A binder for this site on CdiI, a ribonuclease toxin immunity protein from Eubacteriales, faces a mixed chemical problem. Aromatic and aliphatic side chains lie among acidic residues and a lysine-bearing loop, so it must cover nonpolar surface without burying unpaired charges. Structures and outcomes here are computed, with each substitution's effect inferred from a model rather than measured.

Target sequence: MRVSEEKEKYLKLYFEYICFLGELEIGAVKQMAQSKGQGAEYISCSFDPEDEDYKEGYVTLLFWKPADDEDTMIFIENSLFYERLLEVCNAHITKNSNDKELLDGYLNQIKKDLKIS

Starting 75-residue minibinder: MILEIALEFMKFLKERGIKFDTDEEIQEAFREFVEEEGIEDEIPDNFSFKPSEDGKRLVLVYDGVEMEFFYNPRN

Structure prediction before any mutation:
Amino acid sequence: MRVSEEKEKYLKLYFEYICFLGELEIGAVKQMAQSKGQGAEYISCSFDPEDEDYKEGYVTLLFWKPADDEDTMIFIENSLFYERLLEVCNAHITKNSNDKELLDGYLNQIKKDLKIS
Amino acid sequence: MILEIALEFMKFLKERGIKFDTDEEIQEAFREFVEEEGIEDEIPDNFSFKPSEDGKRLVLVYDGVEMEFFYNPRN
């Protein structure tokens, strides 16, 4: 499997996890904004510089057994991760306009933490 | 991959509007899903689902590990 195919597979899986059938879990976005990452022991993302797995310019996706067949670490470029996050949040806002102010706030904090200008 | 099985099961539940409050009801639904998909050979031993403690999430239990998913089966 090519590295680019692997990255796309796991990026898709992560966003299916937090936005199942188009229903975004706002609490996941809140956790990203507050903690520079989100998840549990088996599926997570992180962009916290204090984490041992941190790689500057990347969001780290972790899929631990038994969620995956093997422990898997995937580095996603910050801009690509943010584009996907923006897509799912904006789709949610289109259907739930009352959440716009809240999600825009989380997105702004995440954008700052990912160092996206 | 266990994550993909869980995601497909939740699609099955949503498509059929299946609601449940108990482990038994969830397990019956899972057996139906497995039978319809013909995937009995892909299901590991000690693989089950239950509601979270507050009933608002689906929890996969495998080999003593609990994995909670963002799916509320009650509506």

Each mutant is made from, and compared with, the best design so far. Residues belong to the binder unless marked as the target's.

## Mutant 1: the start of the first helix

I2->P replaces an isoleucine that rests on target P66. Under this substitution, the predicted interface becomes stronger, and P2 is carried forward. The proline lies along target A67, D68 and D69, while Y62 gains a hydrogen bond to target D69, although R57 loses its salt bridge to target E25. Proline suits the start of a helix, and its rigid ring may seat this end against the target's loop.

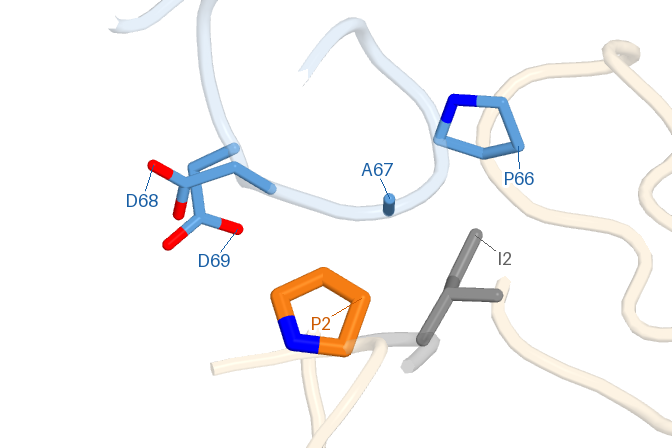
I2->P beside target P66 to D69, with the old side chain gray, the new one orange and target residues blue. Here and below, any dashes link polar atoms that lie close in one sampled model; the text follows the consensus of the predictions, so the two can differ.

## Mutant 2: a loop and the third strand

D63->E/M67->L alters an aspartate that forms a salt bridge with target K65 and a methionine touching target Y42, I43, P66 and A67. Per the model, the pair probably lowers affinity, and it is dropped. No reliable pose emerges, so neither the lengthened acid nor the branched leucine can be singled out.

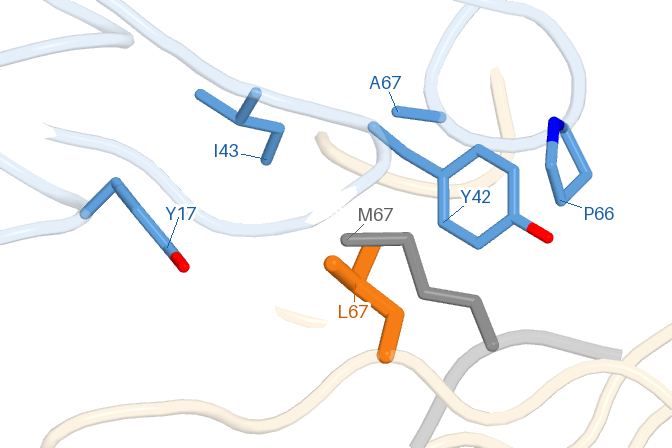
M67->L near target Y42, I43, P66 and A67.

## Mutant 3: nonpolar side chains on helix and strand

In L7->F/V65->L/M67->L, L7 only grazes target L13, E16 and Y17, V65 meets target Y42 and P66, and M67 sits as before. The predicted result is a large gain in affinity, and all three are kept. F7 lies against target L13, E16, Y17 and F20, L65 against target K65 and P66, and L67 against target Y42, I43 and A67. K11 gains a salt bridge to target E16. The aromatic ring plausibly fills space that leucine left open, though no substitution is isolated. Leucine at 67 is evidently acceptable here, which casts suspicion on D63->E in mutant 2.

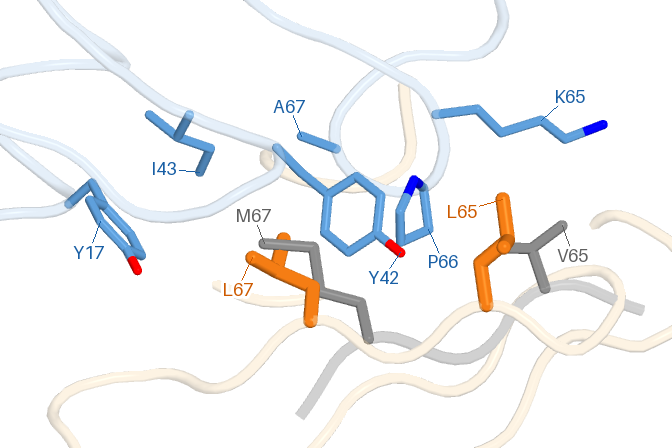
M67->L and V65->L near target Y42, I43, K65, P66 and A67.

## Mutant 4: the helix tip and second strand

P2->I/L3->F/V59->I changes the proline on target P66 to D69, a leucine nestled among target L13, I43, F63 and A67, and a valine with no steady target contact. Carrying these, the binder is predicted to attach far less firmly, and they are discarded. The model cannot place it reliably. Phenylalanine may crowd the leucine's niche, but losing the proline could also be responsible.

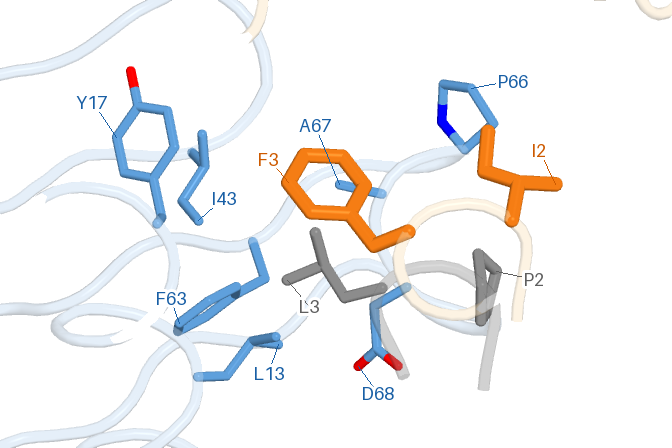
L3->F and P2->I near target L13, I43, F63 and P66 to D68.

## Mutant 5: the strands and tail

L60->M/L65->F/F70->H involves L60 on target P66, L65 on target K65 and P66, and F70 on target Y17 and E25. The modelled interface becomes much weaker, and the set is dropped. M60 and F65 still reach target P66, but F65 loses target K65 and H70 shifts to target F20. F7 also leaves target F20 and L67 leaves target I43, suggesting that the disturbance spreads.

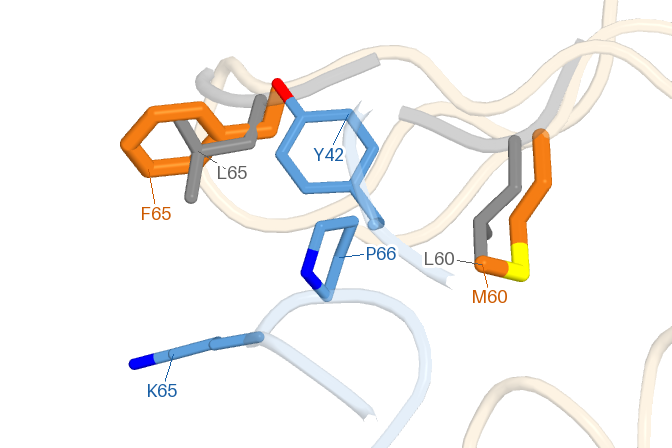
L65->F and L60->M near target Y42, K65 and P66.

## Mutant 6: the helix face and tail

F7->L/E68->Q/Y71->I alters the ring on the target's helix, a glutamate whose backbone hydrogen-bonds to target Y17, and a tyrosine on target F20. Per the model, affinity probably falls sharply, so none is kept. L7 retains only target E16, Q68 merely brushes target Y17, and I71 stays on target F20. The thinner packing fits a need for phenylalanine at 7, without isolating it.

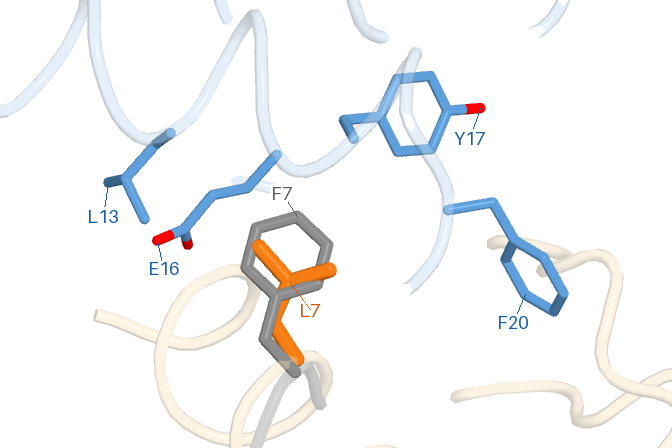
F7->L beside target L13, E16, Y17 and F20.

## Mutant 7: an amide at position 2

P2->N exchanges the ring lying along target P66 to D69 for a polar amide. The prediction is a large loss in affinity, and proline stays. N2 hydrogen-bonds to the backbone of target P66, but the ring's packing disappears, as does the bond from Y62 to target D69. The new hydrogen bond apparently cannot replace proline's shape and rigidity.

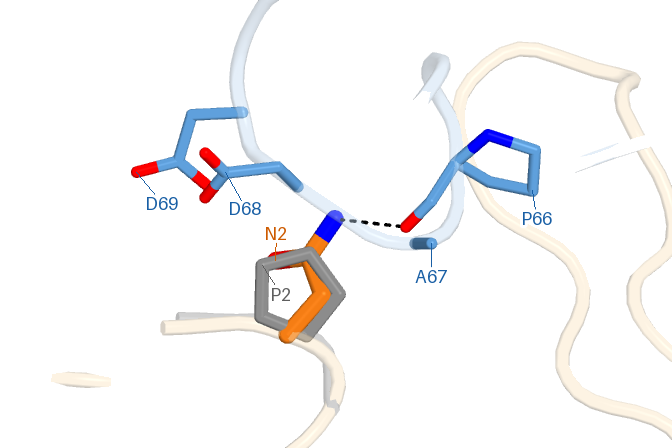
P2->N beside target P66 to D69.

## Mutant 8: positions 7 and 67

F7->L/L67->R shrinks the ring on target L13, E16, Y17 and F20 and puts a charge where leucine meets target Y42, I43 and A67. So altered, the binder is expected to attach far less firmly, and both are dropped. No dependable pose is found. Burying arginine among nonpolar groups is probably costly, though the smaller residue at 7 may contribute.

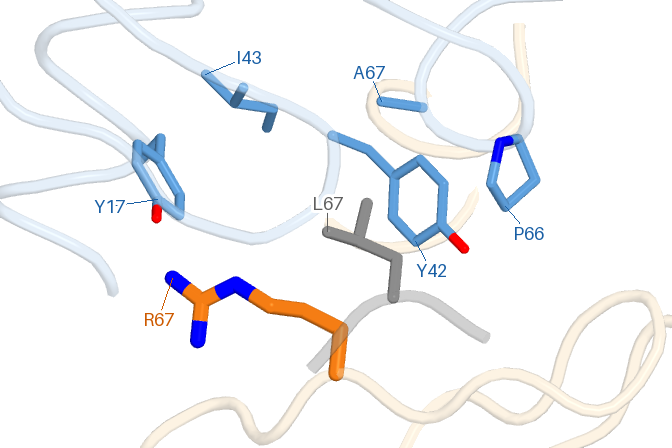
L67->R near target Y17, Y42, I43 and A67.

## Mutant 9: a shorter acid

E8->D shortens a helix residue that has no steady target contact. The predicted interface becomes neither clearly stronger nor weaker, and E8 stays. Aspartate keeps the charge and likewise finds no partner, which probably explains the indifference.

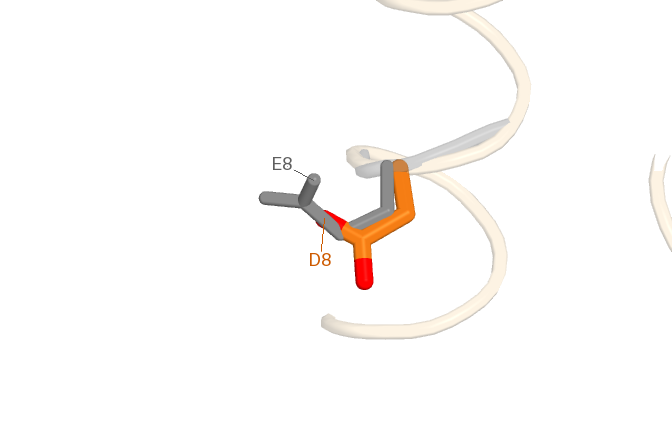
E8->D, with no target residue close enough to draw.

## Mutant 10: a longer acid

D45->E lengthens a loop residue that also lacks lasting contact with the target. Per the model, this probably leaves affinity about the same, and it is not adopted. E45 remains off the interface, where an extra methylene should matter little.

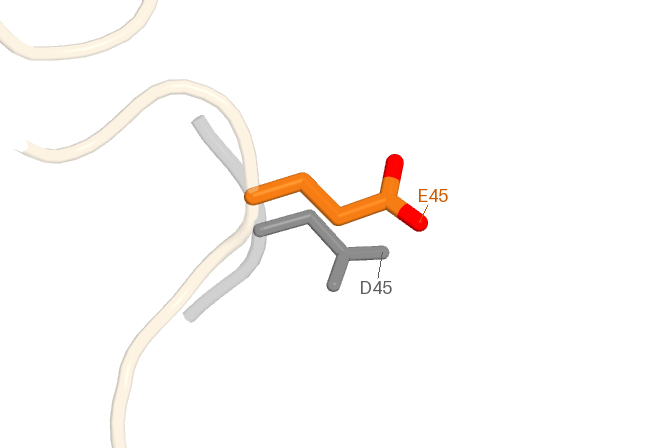
D45->E, with no target residue in drawing range.

## Mutant 11: along the helix and tail

In E4->M/K11->W/F70->Q, E4 skims target K9 and L13, K11 pairs with target E16 while lying on target F20 and L21, and F70 meets target Y17 and E25. The computed outcome is a large loss in affinity, and the set is discarded. M4 hardly reaches target L13, W11 keeps only target L21, and Q70 moves to target F20. Tryptophan cannot reproduce lysine's combination of nonpolar stem and charged tip, which may account for part of the loss.

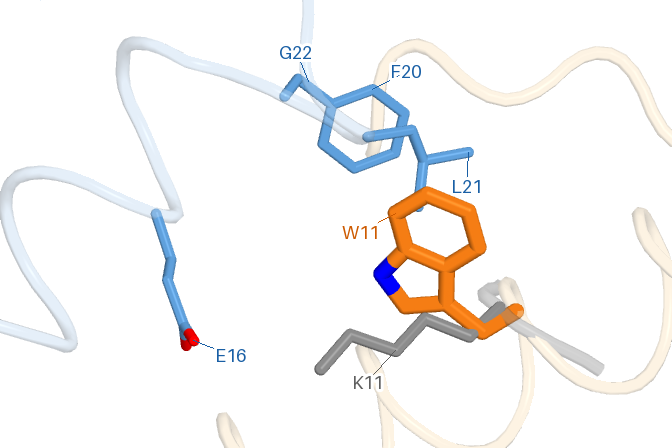
K11->W near target E16, F20 and L21.

## Mutant 12: the second strand

Y62->V replaces a tyrosine that lies on target K65 and P66 and hydrogen-bonds to target D69. Carrying valine, the binder is predicted to attach about as firmly, and Y62 stays. V62 keeps only target P66, while F70 picks up target I18. The hydrogen bond thus seems dispensable, perhaps because water serves the aspartate equally well.

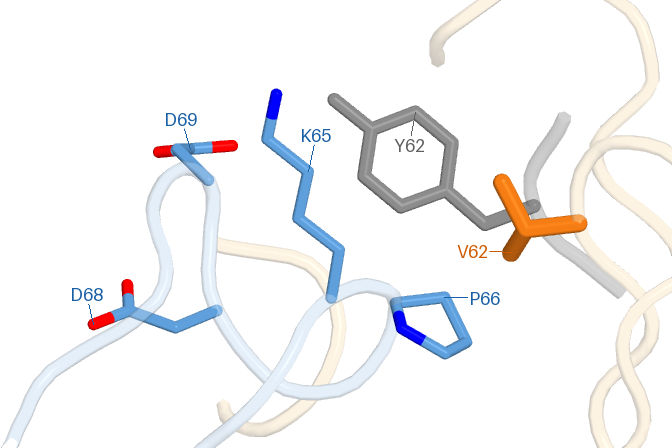
Y62->V near target K65, P66, D68 and D69.

## Mutant 13: polar replacements

E4->Q/E66->K/F69->Q changes E4, which skims target K9 and L13, E66, which skims target Y42 and P66, and F69, which rests on target Y17. The modelled interface becomes much weaker, and none is retained. With no reliable pose, the cause is uncertain. Losing nonpolar cover on target Y17 and reversing a charge are both candidates.

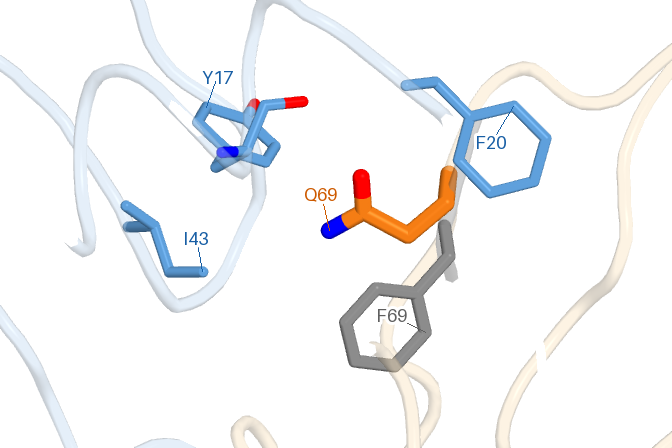
F69->Q near target Y17, F20 and I43.

## Mutant 14: relocating proline

P2->I/M10->P/L65->V alters residues lying on target P66 to D69, target F20, and target K65 and P66, respectively. Per the model, affinity probably drops steeply, and the mutant is set aside. Its pose is unresolved. Proline within a helix breaks backbone hydrogen bonding, and the other substitutions undo parts of earlier improved designs.

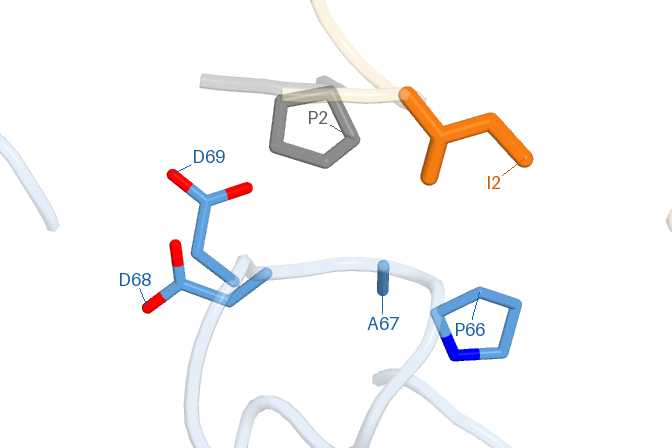
P2->I beside target P66 to D69.

## Mutant 15: around target F20

M10->D/Y71->W replaces two residues that both rest on target F20. A large loss in affinity is predicted, and neither is kept. D10 still touches that ring, but W71 has no steady contact, and K11 loses target F20 and L21. A carboxylate is probably poor cover for this nonpolar patch, though the displaced tryptophan may share the blame.

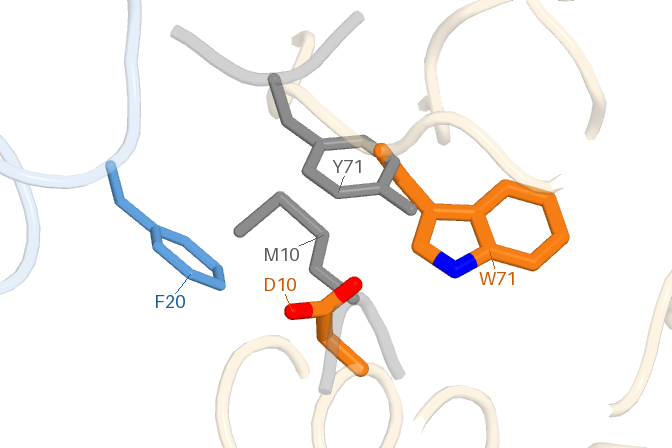
M10->D and Y71->W around target F20.

## Mutant 16: positions 2 and 71

P2->W/Y71->M changes the proline along target P66 to D69 and the tyrosine on target F20. With both, the binder is expected to attach much less firmly, and they are dropped. No trustworthy pose results. Tryptophan lacks proline's compactness and backbone constraint, but its effect cannot be separated from methionine's.

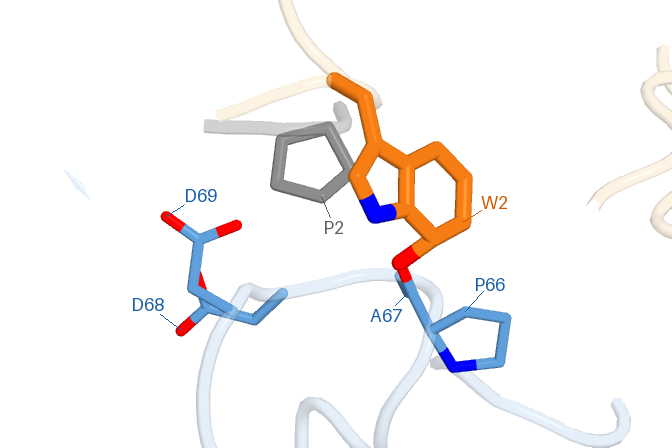
P2->W beside target P66 to D69.

## Mutant 17: rearranging charges

K11->D/L60->D/E66->R alters the lysine paired with target E16, a leucine on target P66, and a glutamate grazing target Y42 and P66. The predicted interface becomes far weaker, and the set is discarded. No pose is dependable. D11 would plausibly repel target E16, while D60 might destabilize the binder's strand.

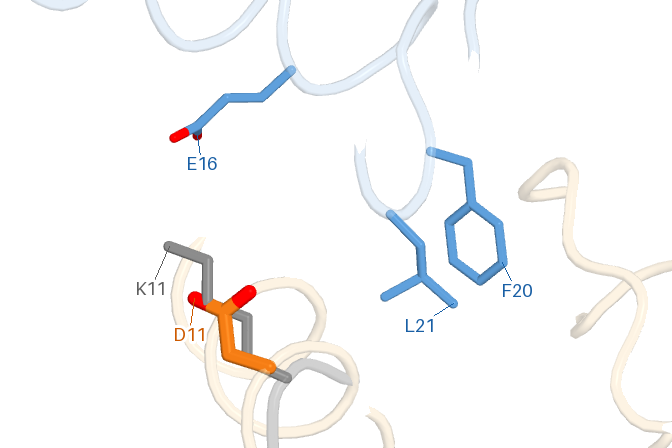
K11->D near target E16, F20 and L21.

## Mutant 18: a larger ring at position 7

F7->W/E68->Q enlarges the ring on target L13, E16, Y17 and F20 and changes the residue whose backbone bonds to target Y17. Per the model, affinity probably falls greatly, and both are dropped. The binder has no reliable placement. Tryptophan may be too bulky, but E68->Q also appears in mutant 6 and could contribute to both losses.

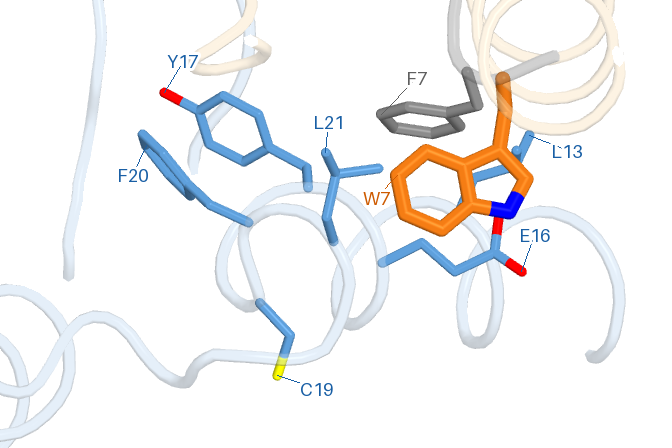
F7->W near target L13, E16, Y17 and F20.

## Mutant 19: both ends of the chain

M1->S/F69->M replaces a methionine touching target Y10, L13 and D68 and a phenylalanine on target Y17. The prediction is a gain in affinity, and both are kept. S1 only grazes target D68, and M69 stays on target Y17. R57 regains its salt bridge to target E25 and F70 reaches target I18, while L3 loses its backbone hydrogen bond to target A67. These mixed changes do not clearly explain the gain.

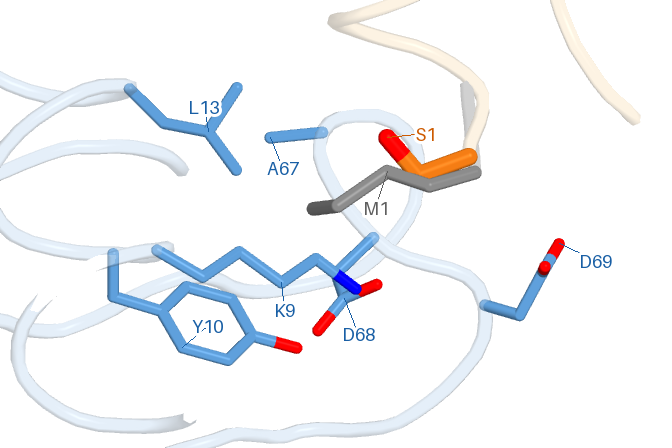
M1->S near target Y10, L13 and D68.

## What the predictions favor

Mutant 19 is the best design overall. It carries M1->S/I2->P/L7->F/V65->L/M67->L/F69->M and is predicted to bind far better than the starting design, with a confidently modelled interface.

Its sequence: SPLEIAFEFMKFLKERGIKFDTDEEIQEAFREFVEEEGIEDEIPDNFSFKPSEDGKRLVLVYDGLELEMFYNPRN

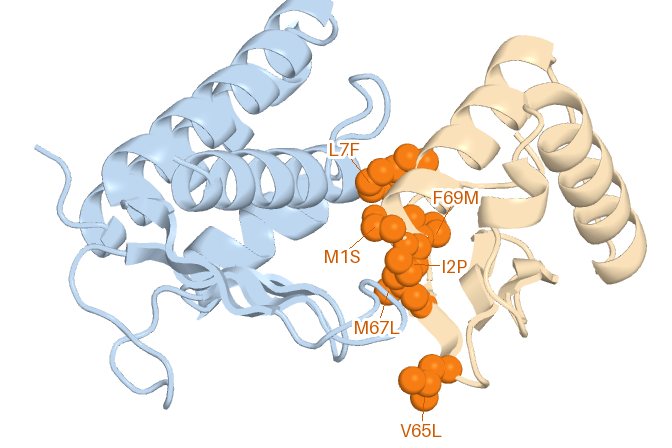
The final complex, with the target pale blue, the binder pale orange and side chains that differ from the start as orange spheres.

The predictions favor closely fitted nonpolar packing with charged partners nearby. Proline at 2, against target A67 to D69, has the most direct support. The other preferences rest on combined substitutions: leucine at 3 by target L13, I43 and F63; phenylalanine at 7 across the target's helix; and leucines at 65 and 67 against target K65 and P66, and target Y42 and I43, respectively. M10 and Y71 cover target F20, while M69 and F70 cover target Y17. K11, R57 and D63 pair with target E16, E25 and K65.

Conservative changes at 8 and 45 make little predicted difference, as does valine at 62. The predictions argue against replacing P2 and, less directly, against resizing F7, adding bulk at 3 or 65, removing the positive charge at 11, or placing charges at the nonpolar positions 10, 60 and 67.